# A minibinder on the surface of plant POP5

The surface covered by this binder spans a helix rich in aromatic side chains, neighbouring strands and a loop. It belongs to Ribonuclease P/MRP protein subunit POP5 from land plants (Embryophyta). Structures and outcomes alike are computed, with each effect drawn from comparing predicted interfaces rather than from measurement.

Target: MVVFKNRYMVLEMVVGHGLRLADVKITQNDVASAIQESLLVNFGEYGLASSLPSLQVKYVNGGTGICVVRSSRKQYRTIWAAITFVTEIRKLPLVFNLLDLSVQVRVGGQRSSVTQRS

Starting binder, 93 residues: MSDEEEFDKMLIEFLRQMTRNMIRAMRLMKKKAEEGGEESEEEIEEAEELFKKIHEMNMEAFEEFLASDDLEEKYEIAEQNEKKVEKEFELLN

The two are predicted to dock like this:
């Protein structure tokens, strides 16, 4: 029995010349702020307000550049689009590459994961 | 396939296309900067301008894609953006 479906977007940060992610120390807040700004720019105040409650940056590894962003089933496409348009964090040229989209399914308060690839 | 499902597939493919274009431009900037030498400053600047141009092209195409009411028109917008972006990379060669 399936009650909820969440989406986890596994991303890599791709940075420009001369930058080392470990030296920049990009945080969860940095990633969240970048996505929120992109939501505002590309989808307006409504797009930001409708997506923000489900937007969660769950993990950021500054050394490997791996990020995990969780969203609702309803909003993940909008959040994915916003991520696509990020070109910088703190003035550092940076783009995100989506490595994997995973579905988390809740059954009676218990969690399970299913990986989805197109 | 319903119109909603078809739209979702088109959107996903367009987002993937735009991401690939930006990563390609980012990697070009990195490659030019790592080569060094006197002419590398001009090449780095050209790659930086290309990155900005590709981003702007993606943004404009995406706006048109969302504003369109017709699924075939949306498909054409994404395809034309890919062709235009490829031409920009060819001009840099």
């Amino acid at each position: 029995m399936v009650v909820f479906k969440n989406r986890y977007m596994v991303l890599e940060m791709v940075v420009g010349h001369g930058l080392r992610l470990a030296d920049v120390k990009i945080t969860q807040n940095d990633v969240a702020s970048a996505i929120q700004e992109s939501l505002l720019v590309n989808f307006g105040e409504y797009g930001l307000a409708s997506s923000l409650p489900s937007l969660q940056v769950k993990y950021v590894n500054g050394g490997t550049g791996i990020c995990v962003v969780r969203s609702s089933r309803k909003q993940y496409r909008t959040i994915w689009a916003a991520i696509t348009f990020v070109t910088e964090i703190r003035k550092l040229p940076l783009v995100f590459n989506l490595l994997d989209l995973s579905v988390q399914v809740r059954v009676g308060g218990q969690r399970s994961s299913v990986t989805q690839r197109s | 396939m319903s119109d909603e499902e078809e739209f979702d597939k088109m959107l996903i493919e367009f987002l993937r296309q735009m991401t690939r274009n930006m990563i390609r431009a980012m990697r070009l900037m990195k490659k030019k900067a790592e080569e060094g030498g006197e002419e590398s400053e001009e090449e780095i600047e050209e790659a930086e301008e290309l990155f900005k141009k590709i981003h702007e092209m993606n943004m404009e195409a995406f706006e048109e894609f969302l504003a369109s009411d017709d699924l075939e028109e949306k498909y054409e917008i994404a395809e034309q953006n890919e062709k235009k972006v490829e031409k920009e990379f060819e001009l840099l060669n």

The binder's first helix runs from target R77 and W80 to target H17, and its second covers target F85 and T87. All mutations are in the binder, and each mutant is built from and compared with the best design so far.

## The helical face and the strands beside it

Problem: Is M29A + H55N predicted to be a stronger or weaker binder than the starting design?

Solution: Much weaker. Binder H55 originally rests on target F85 and T87, while M29 only grazes target H17. The mutant cannot be placed reliably, so any blame on losing the histidine is an inference.

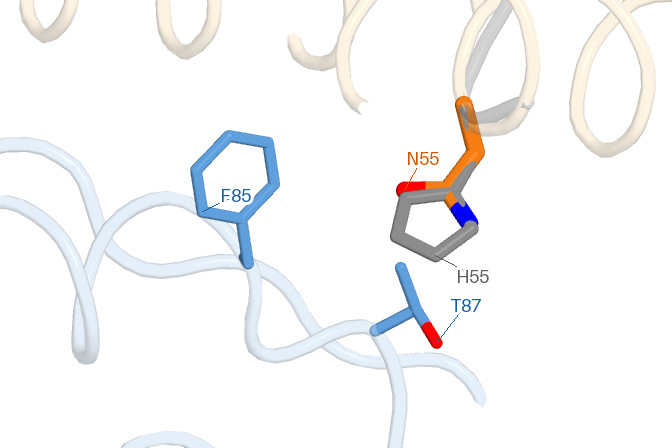
H55N is overlaid on the earlier pose near target F85 and T87, with the old side chain gray, the new orange and target residues blue. Here and below, any dashes link polar atoms that lie close in one sampled model; the description keeps to bonds found in a majority of the models.

Problem: What is the expected effect of M22Q + H55R on binding?

Solution: A large decline. Q22 hydrogen-bonds to the target's T84 backbone and R55 to its T87, but position 55 leaves target F85 and L15 leaves target T84. The new polar bonds apparently do not repay the lost packing.

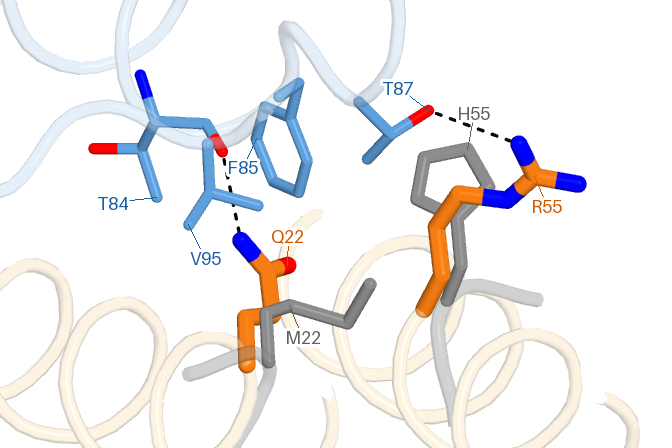
H55R and M22Q appear with target T84, F85, T87 and V95.

Problem: Which word fits the predicted binding of L15E + K30E + F51I, stronger or weaker?

Solution: Weaker, by far, with no dependable pose. L15 normally sits against target W80, A81 and T84, where burying a charge is probably costly, although the other mutations may contribute.

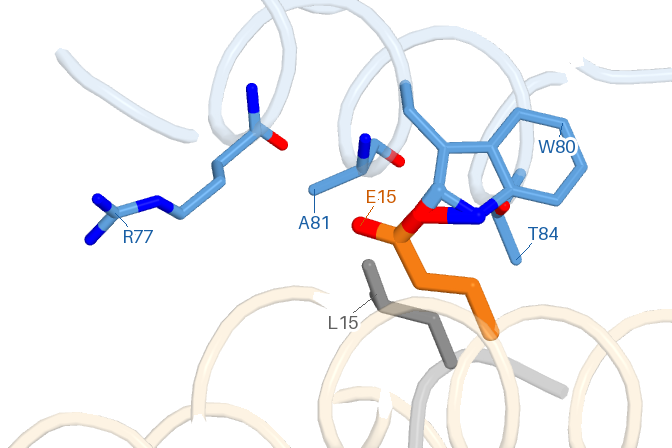
L15E appears with target R77, W80, A81 and T84.

Problem: Is M26K + E34K modelled as a stronger or weaker binder?

Solution: Much weaker, and its placement is uncertain. E34 has no lasting contact, whereas M26 nestles among target V15, G16, P93, L94 and V95. That largely nonpolar patch probably suits a charged lysine poorly.

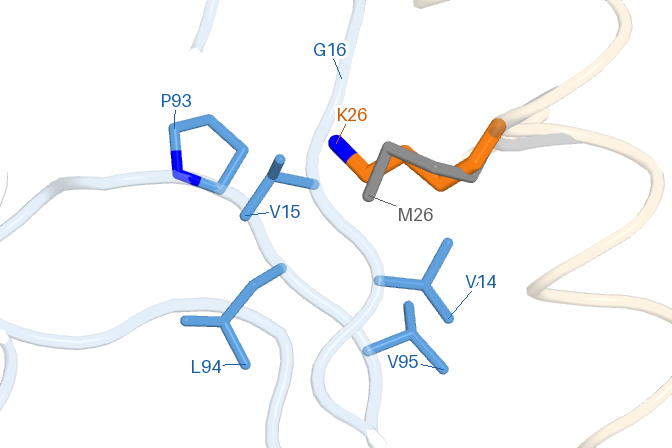
M26K appears with target V15, G16, P93, L94 and V95.

## Around the target's W80

Problem: How is L15M + R16E + A33V expected to affect binding?

Solution: It should diminish it sharply. M15 holds target W80 and A81 but not T84, V33 still meets target H17, and binder D8 stops packing against target R77. Position 16 reverses charge while remaining at the fringe. No single cause stands out.

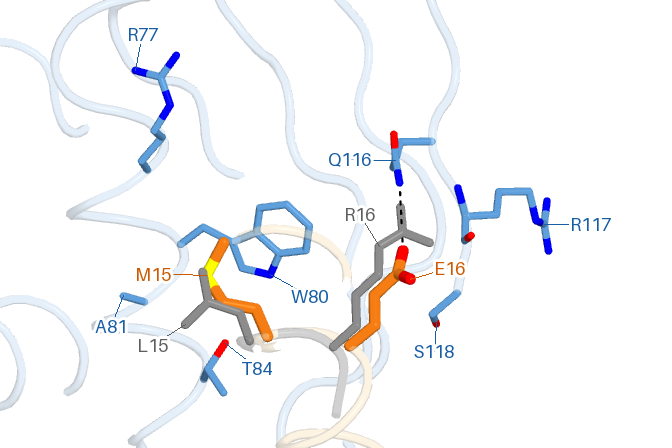
L15M and R16E appear with target R77, W80, A81, T84 and S118.

Problem: Stronger or weaker: what is the prediction for I12A + L15I + F51W?

Solution: Far weaker. All three positions keep their partners, W51 adds target P93, and binder I23 gains target V95. These contacts do not explain the decline.

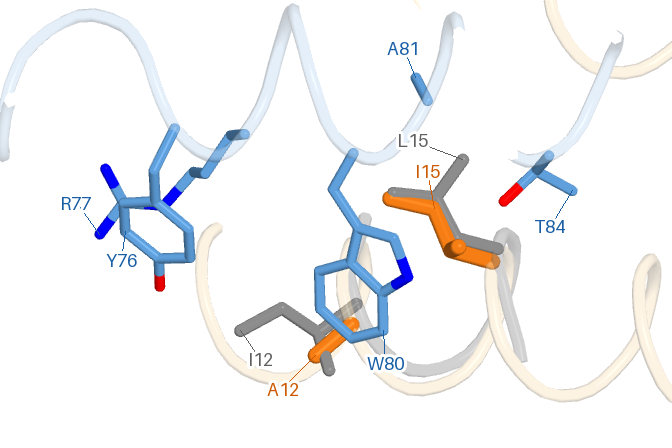
L15I and I12A appear with target W80, A81 and T84.

Problem: Is R16W + E34F + F51L predicted to bind more or less strongly?

Solution: Much less strongly, with no trustworthy pose. Aromatic rings arrive at positions with little or no contact, while the ring lying on target T87 and V95 is removed. Either change could matter.

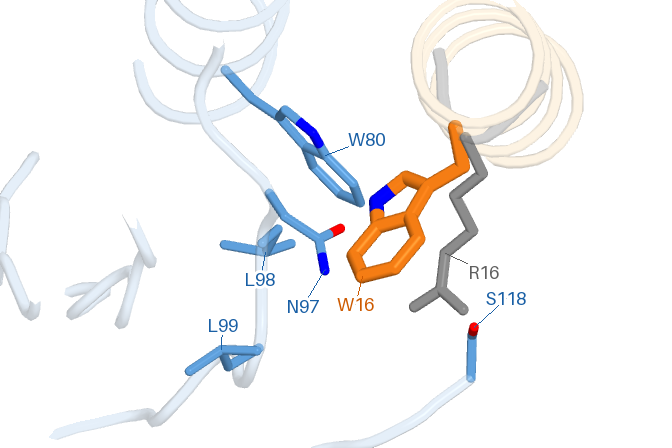
R16W is overlaid on the earlier pose near target W80, N97 and S118.

Problem: What should we expect of binding with D8Y + R16D + M22L?

Solution: A decline. Y8 still lies against target R77 but cannot form aspartate's salt bridge, and D16 slips away from the target. Binder L22 and I23 now press on target V95, apparently without making up the difference.

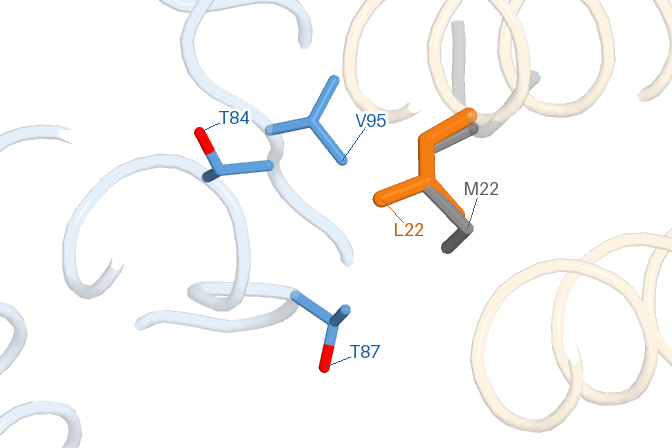
M22L appears with target T84, T87 and V95.

Problem: Which describes the modelled binding of I12L + L15I + A33Y, stronger or weaker?

Solution: Weaker. L12 reaches target Y76 as well as W80, and Y33 keeps target H17, but I15 loses target T84. Isoleucine branches close to the backbone and may fit less well here, though its effect is not isolated.

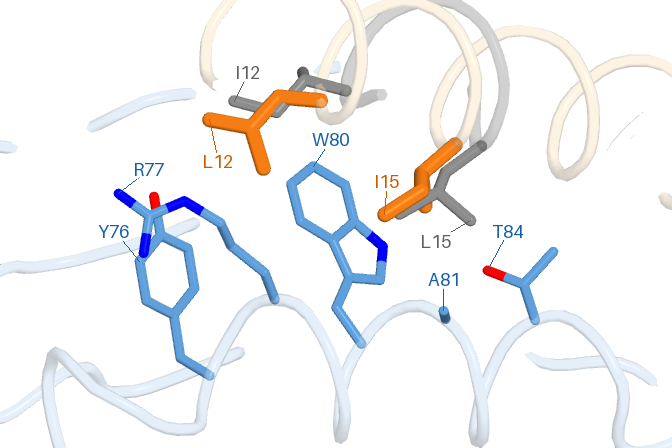
L15I and I12L appear with target Y76, W80, A81 and T84.

Problem: Is L15Y + T19W computed to be a stronger or weaker binder?

Solution: Far weaker, without a reliable placement. L15 lies against the target helix, and T19 just brushes target T84, F96 and N97. Two bulky replacements may overcrowd this space.

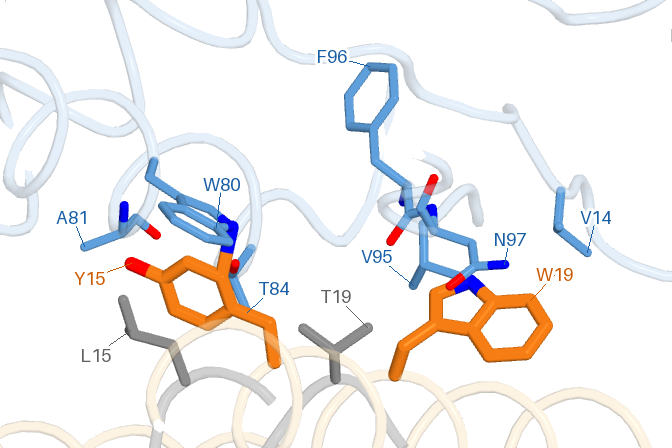
L15Y and T19W appear with target W80, A81, T84, F96 and N97.

Problem: What effect on binding is expected from L15M + K30R?

Solution: An improvement, making this the best design so far, and both mutations carry forward. M15 keeps target W80 and A81 while releasing T84. Where K30 only skims the target, R30 hydrogen-bonds to its V15 backbone. Arginine's branched, hydrogen-donating tip is a plausible source of the gain, but it is not tested alone.

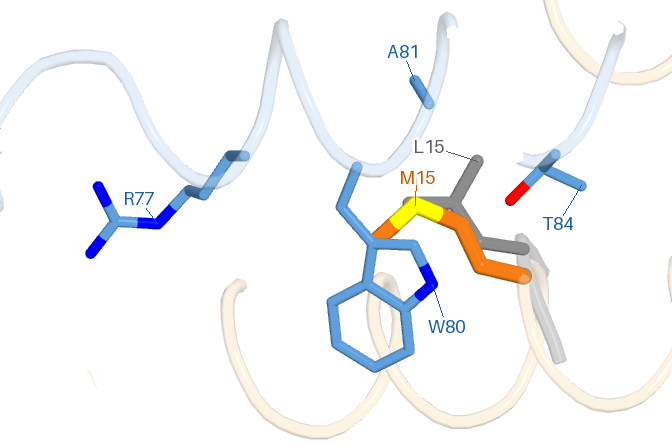
L15M appears with target R77, W80, A81 and T84.

Problem: Stronger or weaker: how is M15Y + M22F predicted to bind?

Solution: Much weaker, with no convincing pose. Beforehand, M15 rests on target W80 and A81, and M22 lightly touches target T87 and V95. Crowding by aromatic rings is again a possible cause.

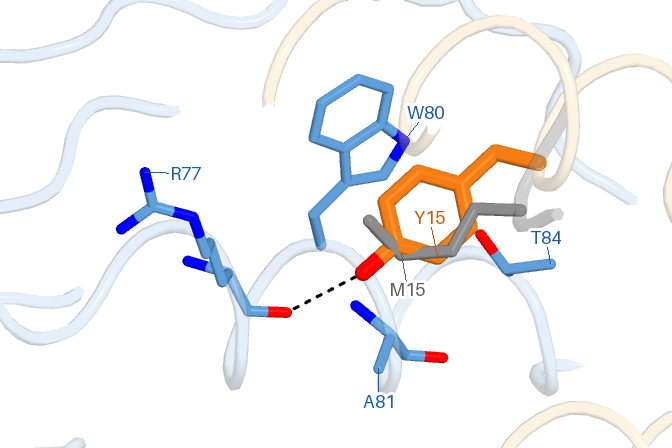
M15Y appears with target R77, W80, A81 and T84.

## From the target's F85 to its H17 loop

Problem: Is R16G + F62M a stronger or weaker binder in the prediction?

Solution: Far weaker. In the best design so far, R16 leans on target W80 and hydrogen-bonds to target S118, and glycine does neither. M62 retains target F85 but loses target F43 and A81, suggesting that a ring spans this patch better. Binder A33 also leaves target H17.

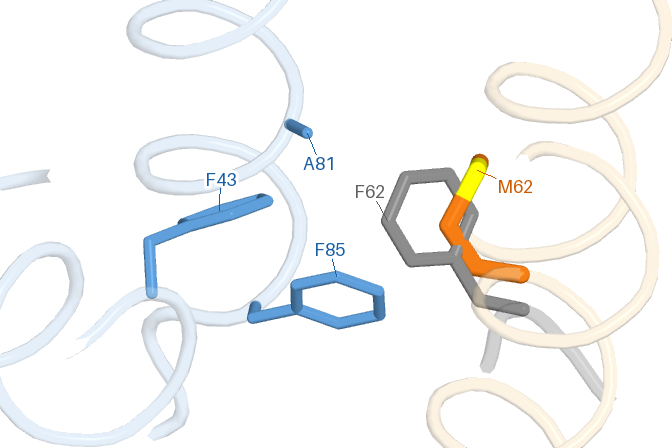
F62M appears with target F43, A81 and F85.

Problem: How is binding expected to respond to R30E + N58S?

Solution: It falls steeply, and the pose becomes uncertain. Glutamate cannot donate arginine's hydrogen bond to the target's V15 backbone. That may matter more than shortening N58, which scarcely reaches target F85.

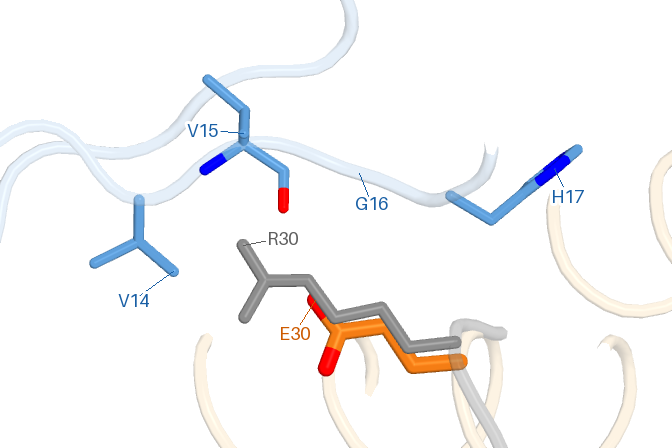
R30E is overlaid on the earlier pose near target V15, G16 and H17.

Problem: Which word suits the computed binding of E4S + I23M + H55V, stronger or weaker?

Solution: Weaker, by a wide margin. Position 4 stays clear of the target. M23 adds target V95 and M22 gains target T84, but T19 loses target N97, and V55 keeps target T87 without F85. As with R55, losing F85 accompanies a decline.

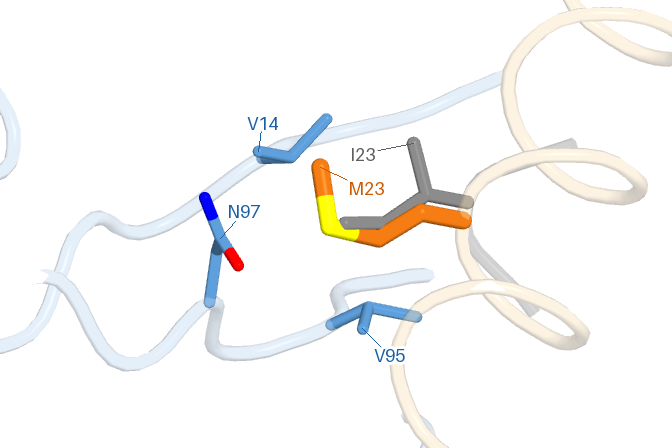
I23M appears with target V14, V95 and N97.

Problem: Is M15L + A33Y + M59R predicted to be a stronger or weaker binder?

Solution: Stronger, so all three mutations pass into the new best design so far. The restored L15 keeps target W80 and A81, and Y33 extends across target H17 to G18. R59 stays on target F85 and hydrogen-bonds to target N42, as suits a long chain with a polar tip. Together these changes seem to outweigh binder T19 losing target N97.

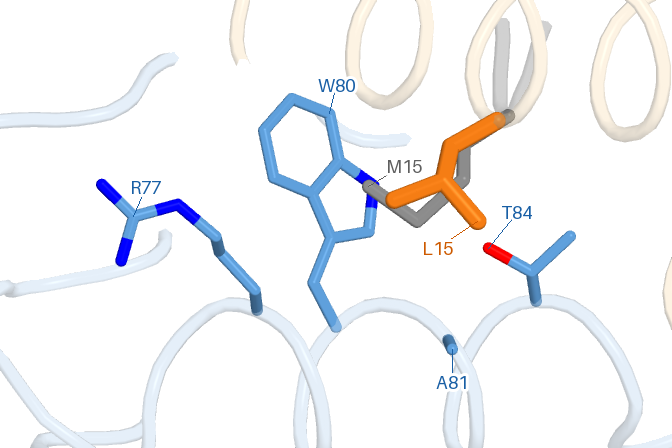
M15L appears with target R77, W80, A81 and T84.

Problem: What change in binding is expected from I12R + F62Y?

Solution: Essentially none, and neither mutation is kept. R12 holds target W80 and adds target S118, while Y62 covers target F43, A81 and F85 just as phenylalanine does. Preserved packing may explain the tolerance.

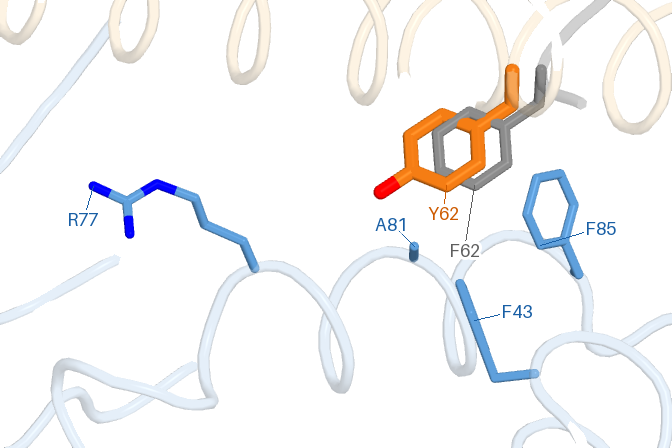
F62Y appears with target F43, A81 and F85.

Problem: Stronger or weaker: what binding is predicted for I23N + R30H + Y33R?

Solution: Far weaker. H30 hardly reaches the target loop, R33 loses target G18, and binder E48 loses its hydrogen bond to target H17. New hydrogen bonds, from N23 to the target's F96 backbone and from T19 to its T84, apparently cannot compensate, even with extra packing on target R77 and V95.

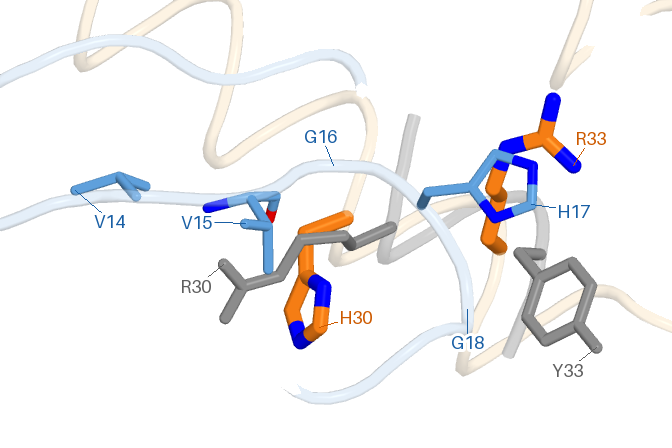
R30H and Y33R appear with target V15, G16, H17 and G18.

## The whole interface

The best design overall is the starting binder with K30R + A33Y + M59R. It is predicted to bind far better than the start, with a confidently modelled interface.

Final binder: MSDEEEFDKMLIEFLRQMTRNMIRAMRLMRKKYEEGGEESEEEIEEAEELFKKIHEMNREAFEEFLASDDLEEKYEIAEQNEKKVEKEFELLN

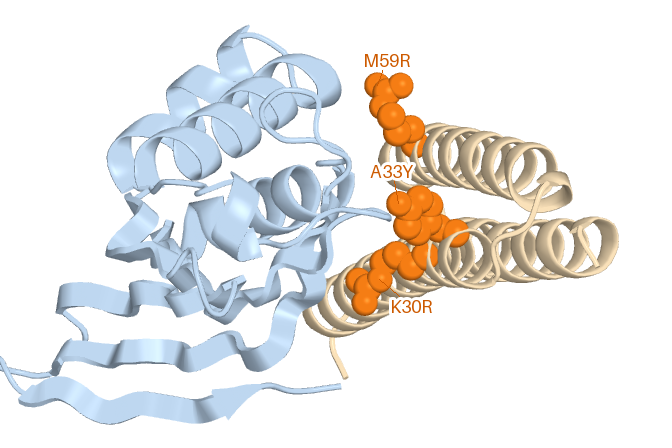
The final complex shows the target in pale blue and the binder in pale orange, with side chains that differ from the start as orange spheres.

Because the mutations come in groups, the preferences at single positions are inferences. Along the binder's first helix, the predictions favor an acidic D8 opposite target R77, leucine or methionine at 15 against target W80 and A81, and R16 beside that tryptophan. Nonpolar M26 covers the patch around target V95, while long R30 and aromatic Y33 lie along the target's H17 loop.

On the second helix, they favor F51 on target T87 and V95, H55 spanning target F85 and T87, R59 linking target F85 and N42, and an aromatic ring at 62 over target F43 and F85.

They disfavor combinations that put charge at 15 or 26, acids at 16 or 30, or bulky rings at 15, 19 and 22, along with those that gain hydrogen bonds at the expense of established packing.